Student: A tryptophan stands out among the strands and helices of this site. The target is a PilN domain-containing protein from Arsenophonus: MEIAAIEQQLANIKQQRQQLDQLTQQLNTLIQIANHNKRQLYLLKQIPNILPTGSWLEGLSSQGDKLIIEANSHDYHEILSSMRQLTEQKLVTQIQLETIQLTSQNIQKTTLNANWLRSEEQYDKK

The starting minibinder is: NPELRPLDFVGVRAPSNPASPFEFIARLAEIGIEQLEENGNATDEQIAELREIKDEYEARAEEYRAEVEAQ

Predicted starting complex, target first:
């Protein structure tokens, strides 16, 4: 077998491996995005369970790994219940009560800051 | 060359309205539909799920509004 023929086979194999690596990276990116979108859809379905009766959602920001929830409530226990529900739903990590402001109508305007819980799921390798 | 992008909700705020708990969730679902349609590689199942959320909460908002008016 000539050295040139072996070198051509090696070059072909290297190109195929590079193509496989690119496809694997693309698939992992798609899996990550799909899982993140599923978490956001699940949050929308669970908002009535996360917010106790008498609390309501005032604002939502979700960008990248950050989730910011603005809600109105009547007392501090409602806020703690919402934070507990977000944790129990396995949606977020590092949830923090950022601000509480009492309005003239005795409504507590609350800002919660959290990070989305990320999936470790990846396309299976060889 | 379609690109799947994450859903982003950039500072979306609820209107000040008694039906806002349900109308706001329906609005968020609508924004999600618009983003998935713009991406061009959303699955029919994802769009259908968001439409179900939107329709459910629009119906609940109407029921809530009718209940408030009856009081």
């Amino acid at each position: 077998m000539e050295i040139a023929a072996i070198e051509q086979q090696l070059a072909n194999i290297k190109q195929q491996r590079q193509q496989l690596d690119q496809l694997t990276q693309q698939l992992n990116t798609l899996i990550q995005i799909a899982n993140h979108n599923k978490r956001q859809l699940y949050l929308l379905k669970q908002i009535p369970n996360i917010l106790p009766t008498g609390s309501w959602l005032e604002g939502l920001s979700s960008q990248g790994d950050k989730l910011i929830i603005e809600a109105n409530s009547h007392d501090y226990h409602e806020i703690l219940s919402s934070m507990r529900q977000l944790t129990e739903q396995k949606l977020v990590t590092q949830i923090q009560l950022e601000t509480i402001q009492l309005t003239s109508q005795n409504i507590q305007k609350t800002t919660l800051n959290a990070n989305w819980l990320r999936s470790e799921e990846q396309y299976d390798k060889k | 060359n379609p690109e799947l992008r994450p859903l982003d909700f950039v500072g979306v705020r609820a209107p000040s309205n008694p039906a806002s708990p349900f109308e706001f969730i329906a609005r968020l679902a609508e924004i999600g539909i618009e983003q998935l349609e713009e991406n061009g590689n959303a699955t029919d199942e994802q769009i259908a799920e968001l439409r179900e959320i939107k329709d459910e909460y629009e119906a609940r908002a109407e029921e809530y509004r009718a209940e408030v008016e009856a009081q």

How should I read its mutants?

Tutor: Every structure and effect here is a model's prediction, untested by experiment. Each mutant is compared with the template, the best design so far. Changes are always in the binder, and the residues they touch are the target's.

Student: What does p.Leu7Ile do?

Tutor: Leu7, in a loop, rests against Asn37 and hydrogen-bonds through its backbone to Asn37 and Gln40. The mutant is predicted to bind more tightly and becomes the template. Ile7 keeps those contacts, and binder Phe9 gains Ser61. Perhaps the branched side chain steadies the loop.

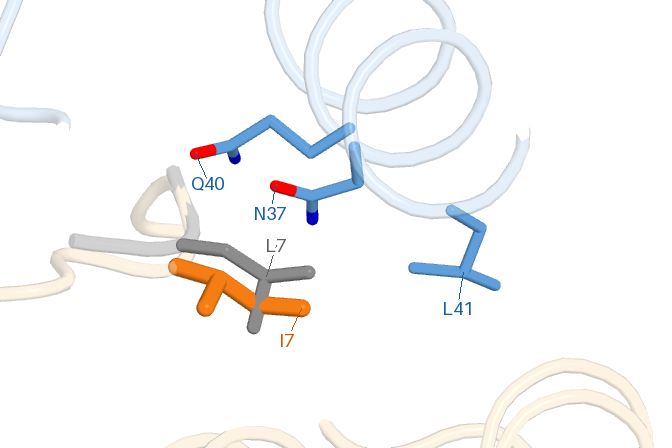
The p.Leu7Ile change near Asn37, Gln40 and Leu41, with the old side chain gray, the new orange and target residues blue. Each close-up shows one of several predicted models, with close polar atoms joined by dashes; the text goes by what most predictions agree on, which may be fewer bonds.

Student: And p.Ala14Gly with p.Pro21His?

Tutor: Ala14 touches Glu58 and pairs with its backbone; Pro21, in helix 1, touches that tryptophan, Trp56. Predicted binding is about the same, so the template stays. His21 adds packing and a backbone hydrogen bond with Leu57, while Gly14 keeps only its backbone bond. Gain and loss may cancel.

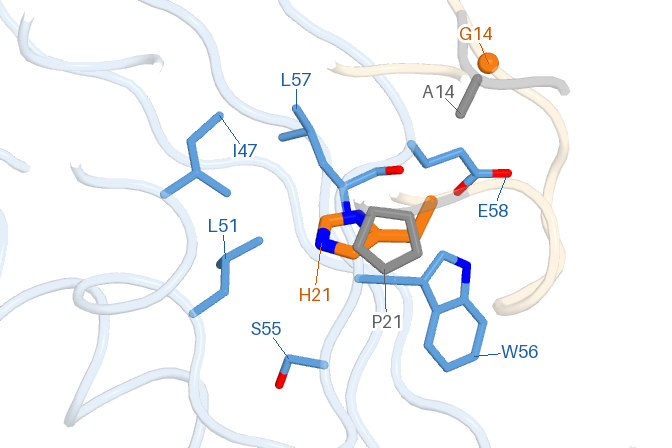
The p.Pro21His and p.Ala14Gly changes near Trp56, Leu57 and Glu58.

Student: What about p.Leu4Met, p.Val10Trp, p.Ile25Leu and p.Ile53Trp?

Tutor: In the loop, Leu4 touches Leu30 and Ile33, and Val10 touches Gln63. On the helices, Ile25 meets Leu44, Ile47 and Pro48, and Ile53 meets Leu41 and Lys45. This mutant is predicted to bind far more weakly, with no reliable placement. The tryptophans may be too bulky, but no single change can be blamed.

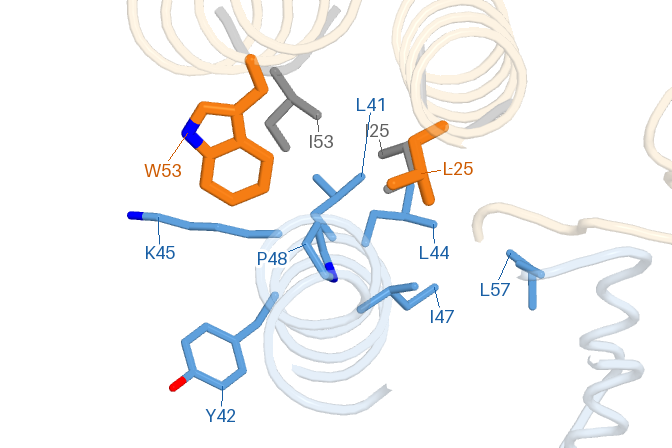
The p.Ile25Leu and p.Ile53Trp changes near Leu41, Leu44, Lys45 and Pro48.

Student: Suppose we combine p.Glu3Pro, p.Asp8Glu, p.Ser16Gly and p.Ile53Leu?

Tutor: Glu3 and Ser16 make no lasting contact, Asp8 touches Gln63, and Ile53 lies against Leu41 and Lys45. Tighter binding is predicted, and all four enter the template. Glu8 keeps Gln63, and Leu53 also reaches Leu44. Fuller hydrophobic packing may help, though the credit cannot be divided.

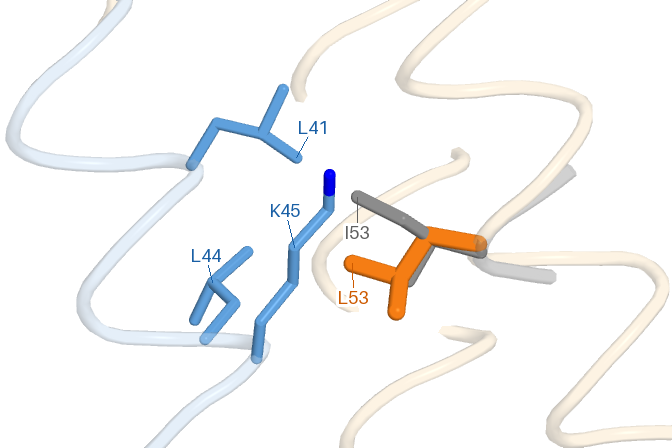
The p.Ile53Leu change beside Leu41, Leu44 and Lys45.

Student: How do p.Glu8Tyr, p.Phe9Gln, p.Val12Ser and p.Phe24His fare?

Tutor: Glu8 touches Gln63, Phe9 covers Leu60 through Ser62, Val12 pairs with the Leu60 backbone, and Phe24 covers Leu57, Gly59 and Leu60. Predicted binding is far weaker, and no dependable pose emerges. Making three hydrophobic residues polar probably strips much of the cover from the target's strands.

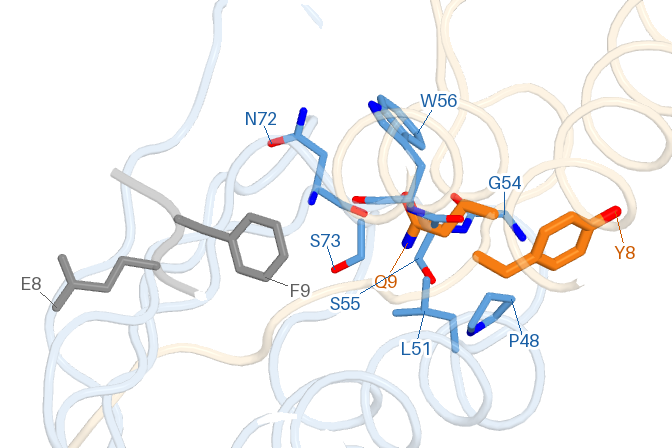
The p.Glu8Tyr and p.Phe9Gln changes, overlaid on the earlier design's pose, with Pro48, Leu51 and Trp56 drawn.

Student: What happens with p.Ile25Thr?

Tutor: Ile25 sits against Leu44 and Pro48. The mutant is expected to bind more weakly. Thr25 keeps only Pro48, and is probably too small and polar for this greasy patch.

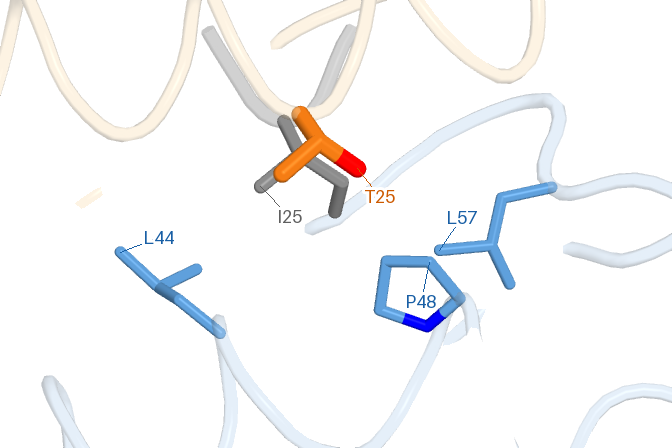
The p.Ile25Thr change near Leu44, Pro48 and Leu57.

Student: And p.Phe24Met with p.Leu53Met?

Tutor: Phe24 spans Leu57, Gly59 and Leu60; Leu53 spans Leu41, Leu44 and Lys45. Weaker binding is predicted. Met24 loses Leu60 and Met53 loses Leu41, so flexible methionines may fill these spaces less well.

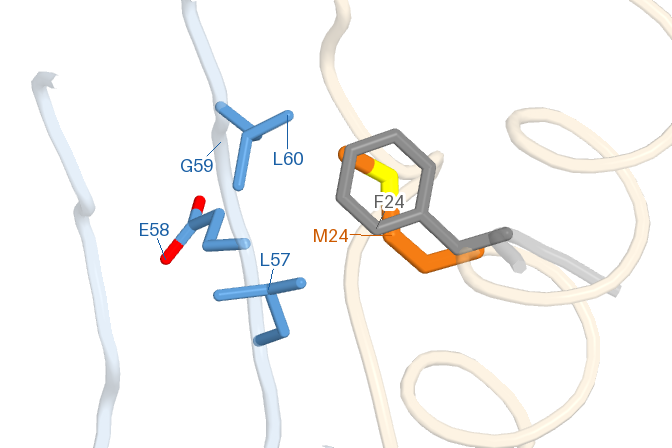
The p.Phe24Met change beside Leu57 through Leu60.

Student: What of p.Ala14Val with p.Phe24Leu?

Tutor: Ala14 lies against Glu58, with Phe24 over the neighboring Leu57, Gly59 and Leu60. This pair is predicted to bind more weakly. Val14 keeps just the backbone bond, and Leu24 trades Leu60 for Glu58. A flat ring may suit the surface over Gly59 better, but either change could be responsible.

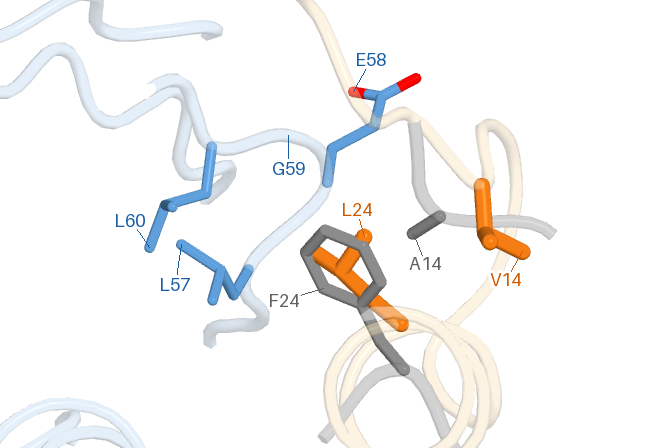
The p.Phe24Leu and p.Ala14Val changes beside Leu57 through Leu60.

Student: How about p.Gly11Ile?

Tutor: The backbone of loop residue Gly11 hydrogen-bonds to Ser61. The prediction is weaker binding. Ile11 loses that bond and only grazes Leu60 and Ser61. Glycine probably permits a backbone shape that isoleucine resists.

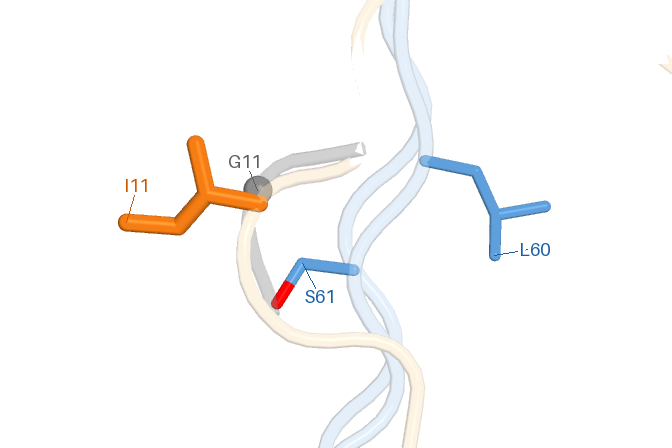
The p.Gly11Ile change near Leu60 and Ser61.

Student: What do p.Glu8Asp and p.Phe24Tyr do together?

Tutor: Glu8 touches Gln63, while Phe24 covers Leu57, Gly59 and Leu60. The mutant is predicted to bind far more weakly. Asp8 loses its contact, Tyr24 keeps only Leu57, and the binder's loop loses contacts with Ser61 and Ser62. Aspartate was present in earlier templates, so I suspect the added hydroxyl, though it is not isolated.

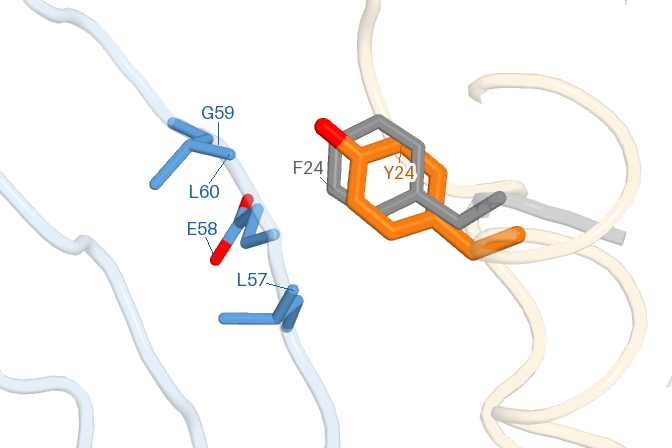
The p.Phe24Tyr change beside Leu57 through Leu60.

Student: And p.Tyr57Val?

Tutor: Binder Tyr57, in helix 2, leans on Pro48. Binding is predicted to weaken. Val57 makes no stable contact, probably because it is too short.

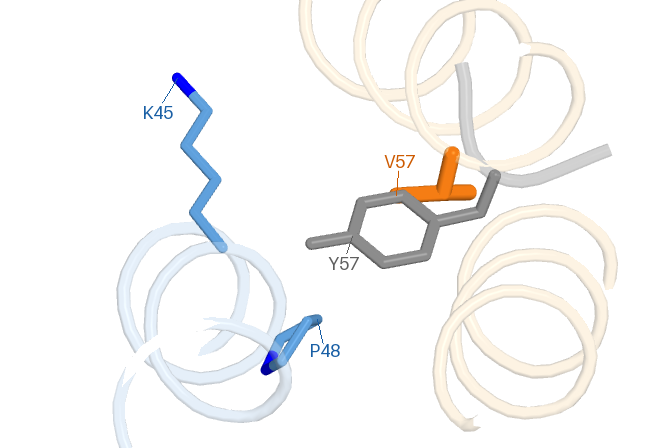
The p.Tyr57Val change near Lys45 and Pro48.

Student: What does p.Ile7Glu do?

Tutor: Ile7 rests on Asn37, its backbone bonded to Asn37 and Gln40. Far weaker binding is predicted, without a trustworthy pose. Leucine and isoleucine both fit, so burying a charge here may be costly.

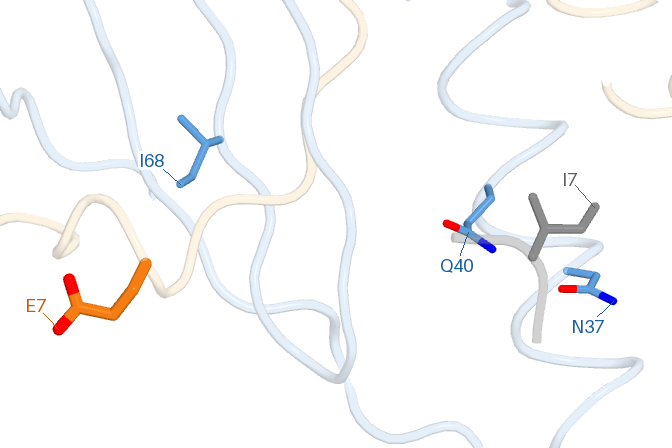
The p.Ile7Glu change, overlaid on the earlier design's pose, near Asn37, Gln40 and Ile68.

Student: How does p.Tyr57Trp compare?

Tutor: Again the starting point is Tyr57 against Pro48. This mutant is predicted to bind more weakly. Trp57 still touches Pro48, but binder Pro6 loses His36 and binder Arg13 packs less against Glu58. The larger ring may shift the binder; the local contacts offer no explanation.

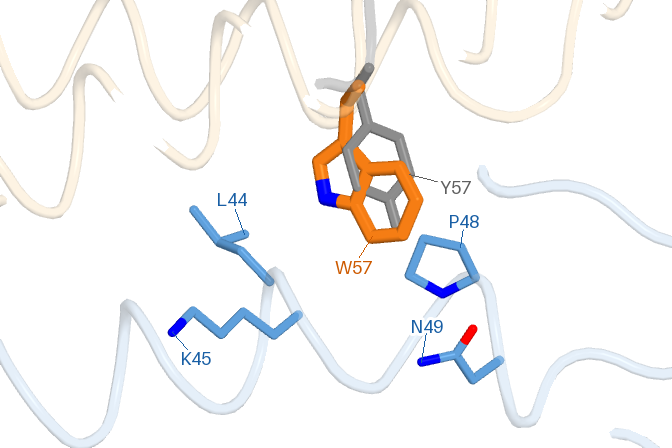
The p.Tyr57Trp change near Leu44, Lys45 and Pro48.

Student: What about p.Arg13Lys?

Tutor: Arg13, in the loop, forms salt bridges with Glu58 and Glu70. Predicted binding hardly changes, and arginine stays. Lys13 keeps only the Glu70 bridge, which suggests that one is enough.

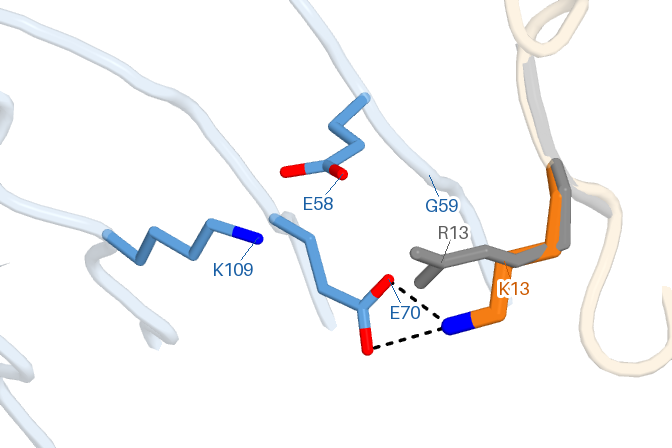
The p.Arg13Lys change near Glu58, Glu70 and Lys109.

Student: And p.Ile25Leu alone?

Tutor: Ile25 touches Leu44 and Pro48. The mutant is predicted to bind more tightly and becomes the template. Leu25 trades Leu44 for Ile47, and binder Tyr57 gains a hydrogen bond to the Leu44 backbone. Leucine's shape may seat the helices better, even though binder Phe24 loses Leu60. The earlier mutant containing this change evidently suffered from its other changes.

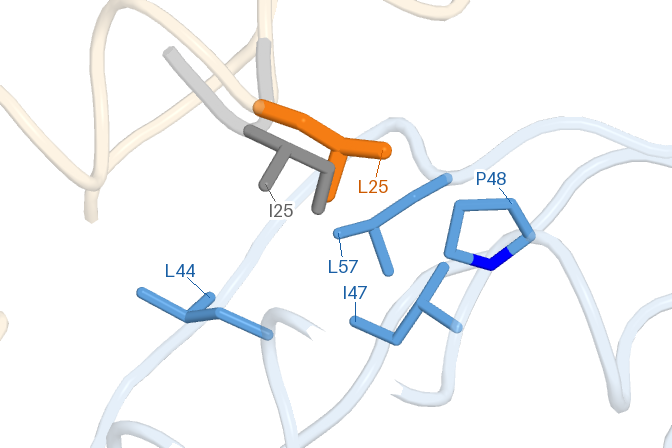
The p.Ile25Leu change near Leu44, Ile47 and Pro48.

Student: What does p.Arg13Lys do on this template?

Tutor: Here Arg13 bridges to Glu70 and lies near the like-charged Lys109. Binding is predicted to stay about level, so arginine remains. Lys13 touches Glu70 and keeps the bridge, so either positive side chain seems to serve.

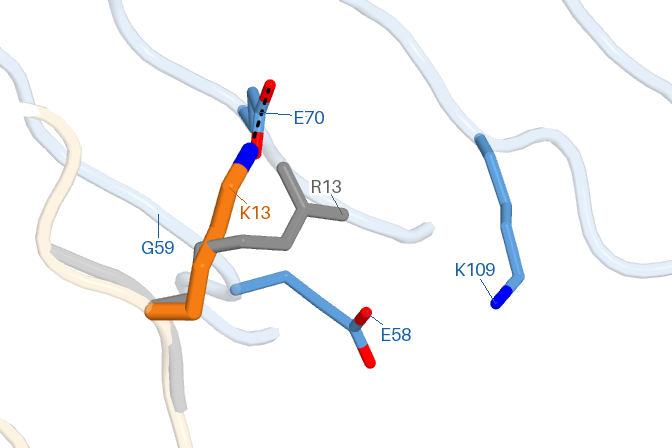
The p.Arg13Lys change on this template, near Glu58, Glu70 and Lys109.

Student: And p.Pro21His with p.Gln46Leu?

Tutor: Pro21 now only brushes Trp56, and Gln46, in helix 2, just skims Ala34 and Asn37. The pair is predicted to bind more tightly, and both changes are kept. His21 packs against Trp56 and Leu57 and hydrogen-bonds to the Leu57 backbone, while Leu46 settles against Asn37 and Leu41. Both plausibly firm up loose edges, but neither appears alone.

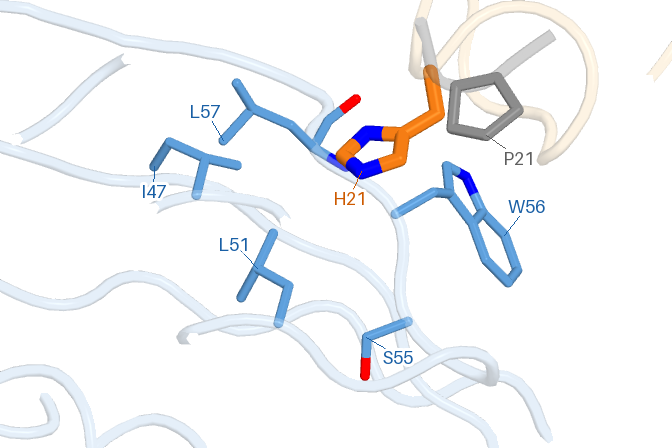
The p.Pro21His change near Ser55, Trp56 and Leu57.

Student: Which design is best overall?

Tutor: That one, which is predicted to bind far more tightly than the start. It carries p.Glu3Pro, p.Leu7Ile, p.Asp8Glu, p.Ser16Gly, p.Pro21His, p.Ile25Leu, p.Gln46Leu and p.Ile53Leu: NPPLRPIEFVGVRAPGNPASHFEFLARLAEIGIEQLEENGNATDELIAELRELKDEYEARAEEYRAEVEAQ

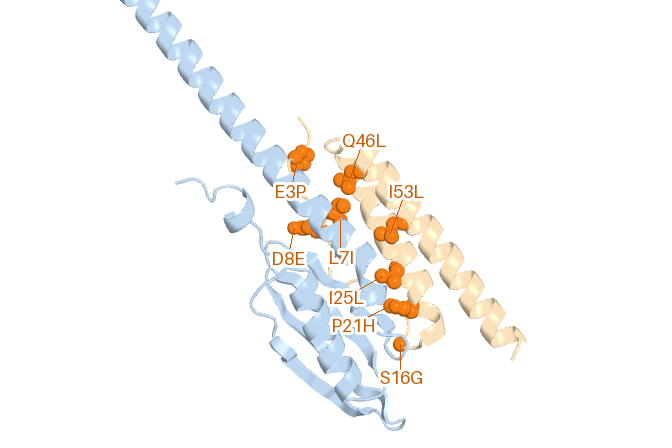
The final complex, with the target pale blue, the binder pale orange and side chains that differ from the start as orange spheres.

Student: So what does this target want from a binder?

Tutor: The predictions favor a loop that pairs with the target's backbone at Glu58, Leu60 and Ser62. That loop does best with isoleucine at 7, glycine at 11 and a positive side chain at 13 facing Glu70, and it retains phenylalanine at 9.

On the binder's helices, they favor phenylalanine at 24 over the target's Gly59, leucine at 25 against Ile47, and tyrosine at 57 on Pro48. Leucines at 46 and 53 along the target's helix and histidine at 21 beside Trp56 also appear suitable, though they arrive with other changes.

They argue against negative charge at binder position 7, bulk at 11, a small polar residue at 25, and valine or tryptophan at 57. Every mutant replacing Phe24 is also predicted to bind more weakly, although each carries other changes too.